The target was an LppP/LprE family lipoprotein from an unclassified Curtobacterium.

Target sequence: MPAPSGLPEARWDASHATTTIFDPCAALSSVVVPIEGATASSPYAILLFHDGRYLGTATKEQYGFFPQTSRTSDATIAVTYTYPRAGETDAAASGRSEATFTWDASAGRVVMRGDVPPQG

Starting nanobody: QVQLQESGGGLVQPGGSLRLSCSASGSISSAIALGWYRQALGKQRELVANIFPNGRESYIDSVKGRFTISRDNAKNMVYLQMNSLKPEDTAVYFCNAIGLSLSKSEPAEEYWGQGTQVTVSS

Predicted structure:
Amino acid sequence: MPAPSGLPEARWDASHATTTIFDPCAALSSVVVPIEGATASSPYAILLFHDGRYLGTATKEQYGFFPQTSRTSDATIAVTYTYPRAGETDAAASGRSEATFTWDASAGRVVMRGDVPPQG
Amino acid sequence: QVQLQESGGGLVQPGGSLRLSCSASGSISSAIALGWYRQALGKQRELVANIFPNGRESYIDSVKGRFTISRDNAKNMVYLQMNSLKPEDTAVYFCNAIGLSLSKSEPAEEYWGQGTQVTVSS
């Protein structure tokens, strides 16, 4: 019997989560979680919260490089992603994608605007 | 796969105190967030307090200065100390944990206890 096909074990590192813009009273908040032993290109998860209640990840795919997050309003968080352009090393990565995530109270869900990193 | 069990609820007079406990069936040291929520009759469940792995605590305005969340990772316990209780604090209180997953598409999962009733009599 062949061994089960599996991805290398990746453990999310809660102890190094970035919680600086979490506000339990805000319409939208985020927490950024790295992988244990992360390198620059290791994926980061952006967890979203509405009134303190966990909603899920900001995006279906988790992207490499630490995403810069900032609160622009009670309901909106801006994210700047970094990615290597063609021919760049991880250390020299200069690509940037800008997105916003907004709690849409009438729809009862988060709406994304802008771009995520291009498919690598 | 974490199971949560609350205890410590009961009937208390206004101005009184209660300490809620939440026992976890597994390690909580890796949880993204641990929290207490409450649901009053006829109302939606609301966050009361969260505690993060770095020790940062967050509270809703109506309980600041009166309630304190804490954790004991060695015992897999989460606590809510509730002082200066008011009739408005009457609710079922739920323990909540956001645990990590190994799945790339769902890095976290949410777990809930069954709840414990707190009644503050007028």

All structures and effects on binding were computed, and none was measured.

## Variant 1: I32Y

I32Y was expected to weaken binding severely. In the binder's CDR1, I32 had nestled against target A14, V33 and L47, whereas the variant could not be placed reliably. Tyrosine was probably too bulky for that hydrophobic patch, and isoleucine stayed.

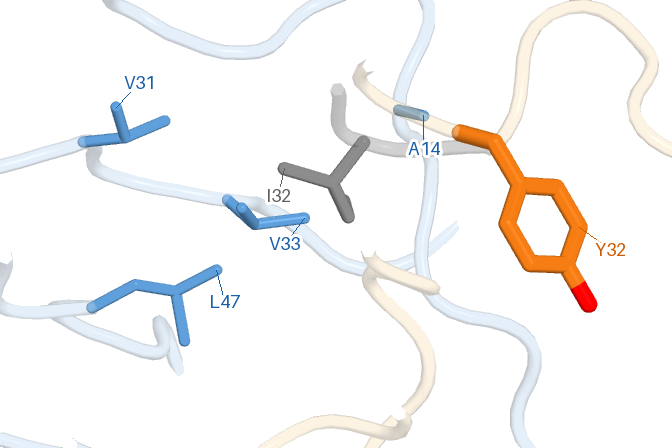
I32Y laid onto the earlier pose, with the old side chain gray, the new one orange, and target A14, V31, V33 and L47 blue. Throughout, dashed lines are the polar contacts of just the one model drawn; the description keeps to bonds found in a majority of the models.

## Variant 2: Y59G and S103R

With Y59G and S103R, the predicted interaction was essentially undisturbed. Y59 in CDR2 had only grazed target P24 and C25, and glycine still brushed P24. CDR3 position 103 made no lasting contact before or after. Both sites looked peripheral, and neither swap was kept.

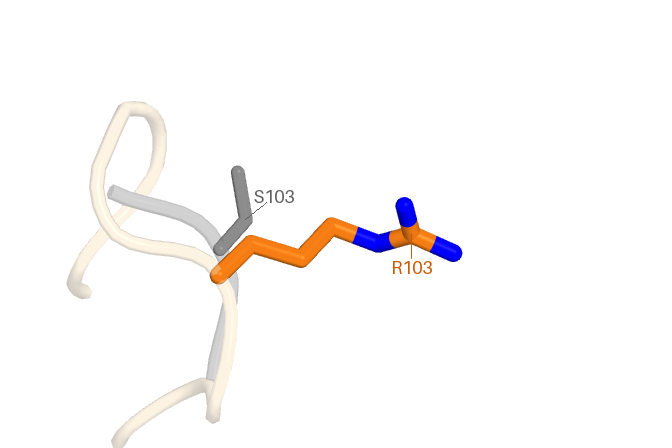
S103R, with no target residue close enough to draw.

## Variant 3: A31D and I32M

A31D plus I32M against the running best: the advantage in predicted binding went to the running best. These CDR1 swaps replaced an alanine skimming target A14 and the isoleucine on the hydrophobic patch, leaving no dependable binding mode. The new charge or the longer, more flexible methionine could have been responsible.

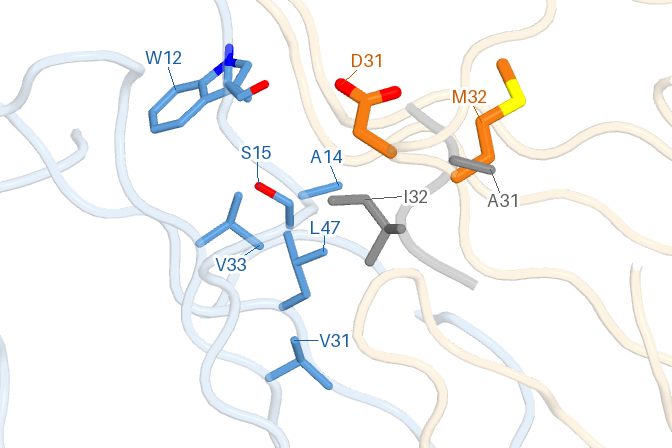
I32M and A31D laid onto the earlier pose, with target W12, A14, S15, V31, V33 and L47.

## Variant 4: S58N

S58N yielded a tighter predicted binder and became the running best. Serine and asparagine at this CDR2 position both rested on target F22 and P24, so the contacts alone did not explain the gain. The somewhat larger, neutral amide may have fitted that surface more closely.

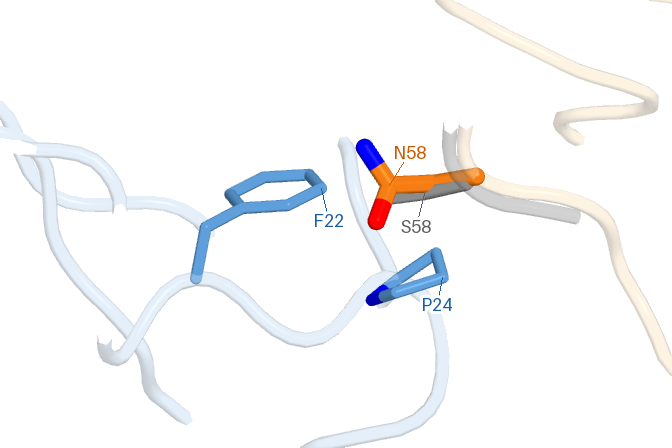
S58N beside target F22 and P24.

## Variant 5: S105T and E110W

S105T with E110W: a worse binder by prediction, so both CDR3 swaps were dropped. E110 had formed a salt bridge with target R53 and leaned on Y54. Tryptophan lay against both but could not pair with the charge, while T105 gave up a faint contact with target T57. Losing the salt bridge was a plausible cause, despite a new backbone hydrogen bond from binder R45 to target R53.

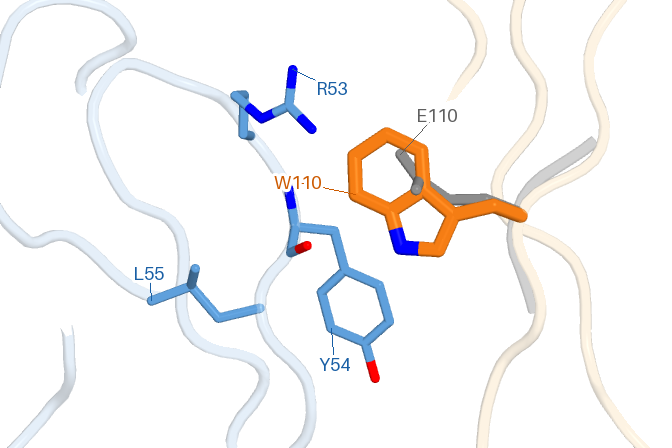
E110W with target R53, Y54 and L55.

## Variant 6: N50W and S103R

The variant carrying N50W and S103R was predicted to bind more weakly than the running best and was set aside. In CDR2, N50 had touched target F22, and tryptophan also reached F49, while R103 merely brushed target P2. Binder Y37 gained contact with target R53, but binder E110 lost target Y54. Since S103R had been tolerated in variant 2, crowding by tryptophan seemed the likelier cause.

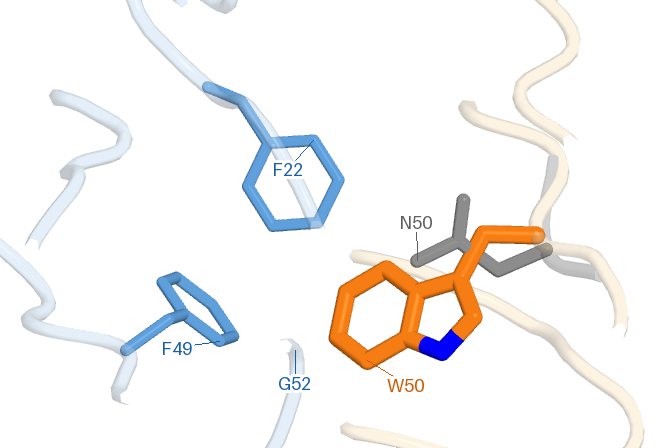
N50W with target F22, F49 and G52.

## Variant 7: F52Y and I98E

F52Y and I98E were expected to weaken binding sharply and were discarded. F52 in CDR2 had covered target T19, F22 and V31, and I98 in CDR3 had sat against target F49 and Y54. The variant gave no trustworthy pose. Burying glutamate against aromatic rings was probably costly, although the added hydroxyl at 52 could also have hurt.

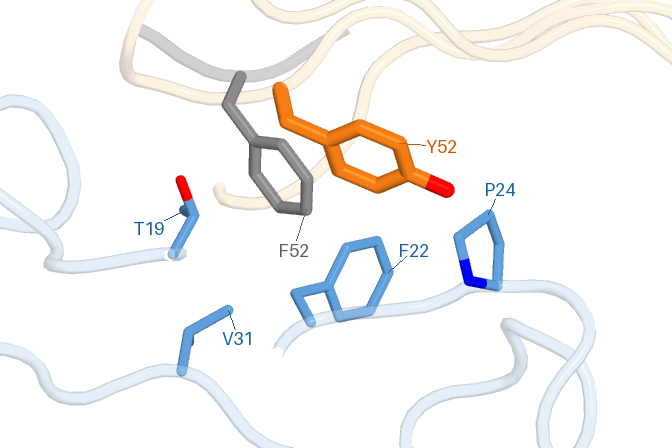
F52Y with target T19, F22, P24 and V31.

## Variant 8: I98Y and S105T

Due to I98Y and S105T, the modelled interaction was badly undermined, and neither was kept. No convincing complex remained to replace the contacts of I98 with target F49 and Y54. As S105 had scarcely reached target T57, an oversized ring at 98 was the stronger suspect.

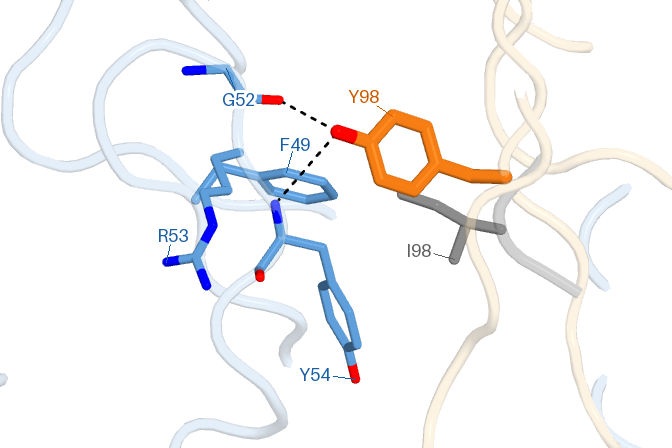
I98Y with target F49, G52, R53 and Y54.

## Variant 9: N58I and L102A

When N58I plus L102A was compared with the running best, predicted binding favored the running best. I58 still met target F22 and P24, while CDR3 position 102 traded a glancing contact with target R11 for equally faint ones with L7 and A10. Binder F52 also lost target V31, so CDR2 may have shifted, but neither swap could be singled out.

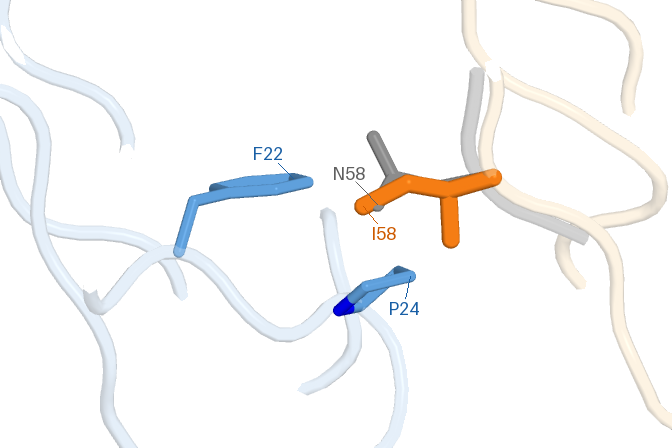
N58I beside target F22 and P24.

## Variant 10: P53S and L102R

P53S and L102R yielded a tighter predicted binder, the new running best. In CDR2, P53 had rested on target A14 and S15. Serine stayed against A14 and hydrogen-bonded to its backbone, offering a donor that proline lacks. Where L102 had skimmed target R11, arginine formed a salt bridge with target E9, though near the like charge of R11. Binder Y37 also gained contact with target R53. Either new polar interaction could have contributed.

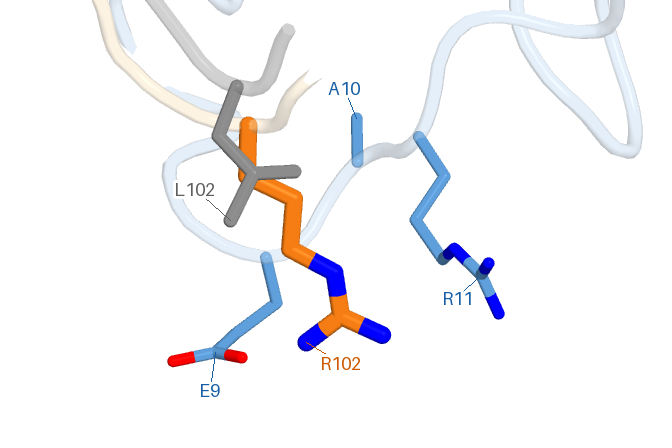
L102R with target E9, A10 and R11.

## Variant 11: I98V and R102K

I98V with R102K: no real change in computed binding, so the running best stood. The smaller valine held target Y54 but lost F49. Lysine gave up the salt bridge and only grazed target P8 through R11. The tie was not evident from these losses, and suggested that neither contact was essential.

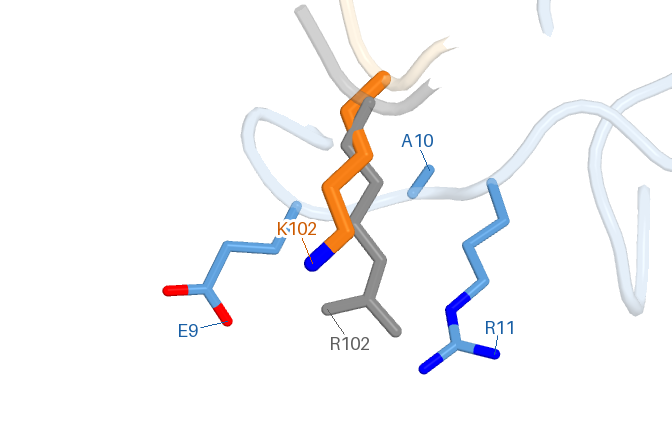
R102K with target E9, A10 and R11.

## Variant 12: I32T and N54H

With I32T and N54H, the nanobody was predicted to bind far more weakly than the running best, and both were rejected. I32 had lain against target A14 and V33, and N54 in CDR2 had hydrogen-bonded to target T19 and the backbone of A17. The variant could not be positioned with confidence. Threonine may have been too small and polar, or histidine unable to reproduce those bonds.

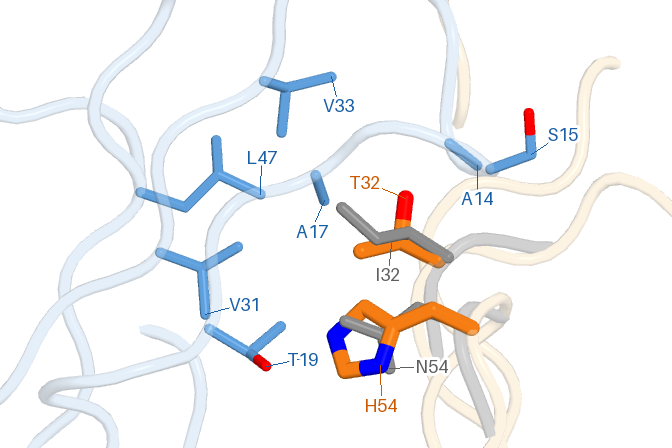
I32T and N54H laid onto the earlier pose, with target A14, S15, A17, T19, V31, V33 and L47.

## Variant 13: R56N and I98L

R56N and I98L were expected to improve binding and were carried forward. In CDR2, R56 had hydrogen-bonded to the backbone of target T19 and F22 and lain along T19 and T20, whereas asparagine simply hydrogen-bonded to T19. L98 retained target F49 and Y54.

Elsewhere, binder S105 gained a backbone hydrogen bond to target Q62, and binder P107 reached target L47. Binder I32 lost target V33, and binder S53 lost its bond to target A14. CDR3 may have settled more favorably, though the credit belonged to the pair.

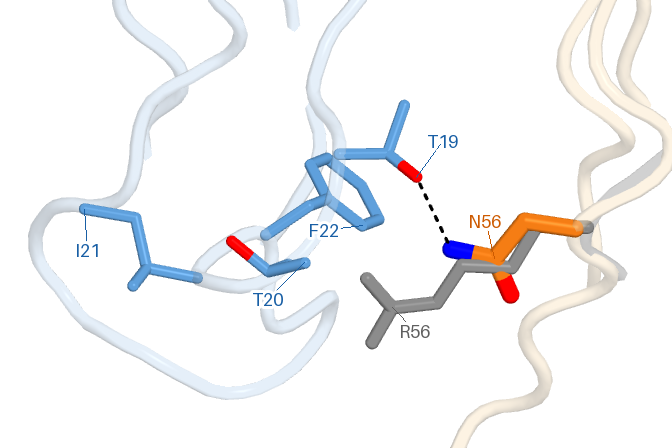
R56N with target T19, T20, I21 and F22.

## Variant 14: N58D

Due to N58D, the predicted interaction was greatly undermined, so asparagine stayed. Aspartate still sat on target F22 and P24, but binder N50 lost contact with F22. Because the two side chains are nearly the same size, the likely problem was stripping water from a charge beside a nonpolar surface.

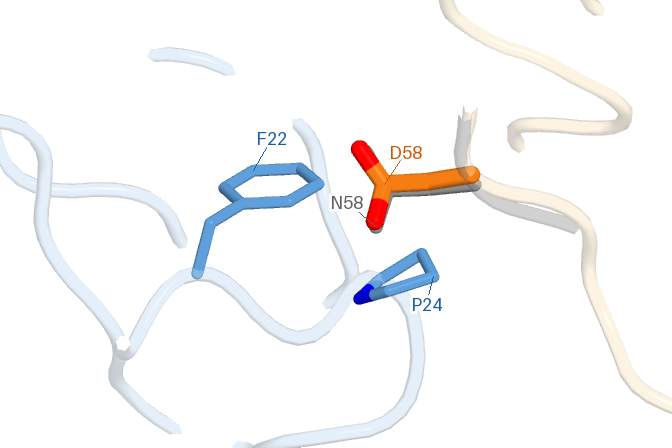
N58D beside target F22 and P24.

## Variant 15: F52Q

F52Q yielded a much looser predicted binder and was not kept. Glutamine retained target T19 and F22 but lost V31, which binder I32 picked up. Binder L47, S105 and E110 also lost their respective interactions with target G52, Q62 and Y54. The phenyl ring probably helped seat the whole interface.

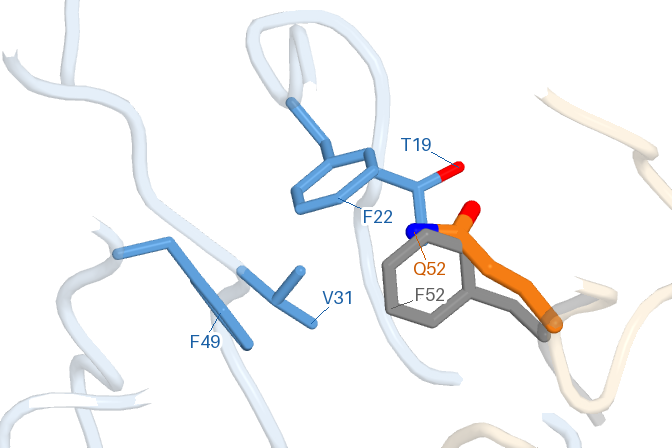
F52Q with target T19, F22, V31 and F49.

## The overall best and what the target favored

Variant 13 was the overall best, combining P53S, R56N, S58N, I98L and L102R. It had a confidently modelled interface and far better predicted binding than the start.

Final sequence: QVQLQESGGGLVQPGGSLRLSCSASGSISSAIALGWYRQALGKQRELVANIFSNGNENYIDSVKGRFTISRDNAKNMVYLQMNSLKPEDTAVYFCNALGLSRSKSEPAEEYWGQGTQVTVSS

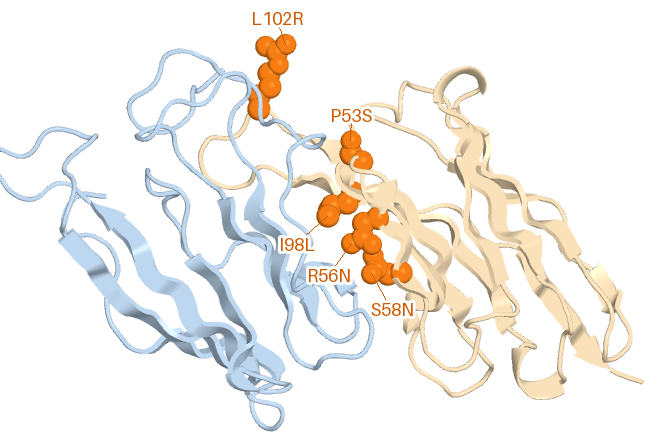
The whole final complex, with the target pale blue, the binder pale orange, and side chains that differ from the start as orange spheres.

The predictions favored a closely fitted hydrophobic core: binder F52 on target T19, F22 and V31, binder I32 on target A14 and L47, and an aliphatic residue at binder 98 facing target F49 and Y54. Beside target F22 and P24, binder 58 did best as neutral asparagine. Single swaps supported the choices at 32, 52 and 58, while the evidence at 98 came only from pairs.

Around that core, the favored binder had small polar residues at 53, 54 and 56, and arginine at 102, whose salt bridge appeared dispensable. Its CDR3 residues L100 and P107 and framework residues Y37, L47, I60 and W112 also lay against the target but were never varied.

The predictions argued against a negative charge at binder 58, a flexible polar replacement for F52, and a bulky ring at 32. With less certainty, they also disfavored large aromatics at 50, 98 and 110, and an acidic residue at 98.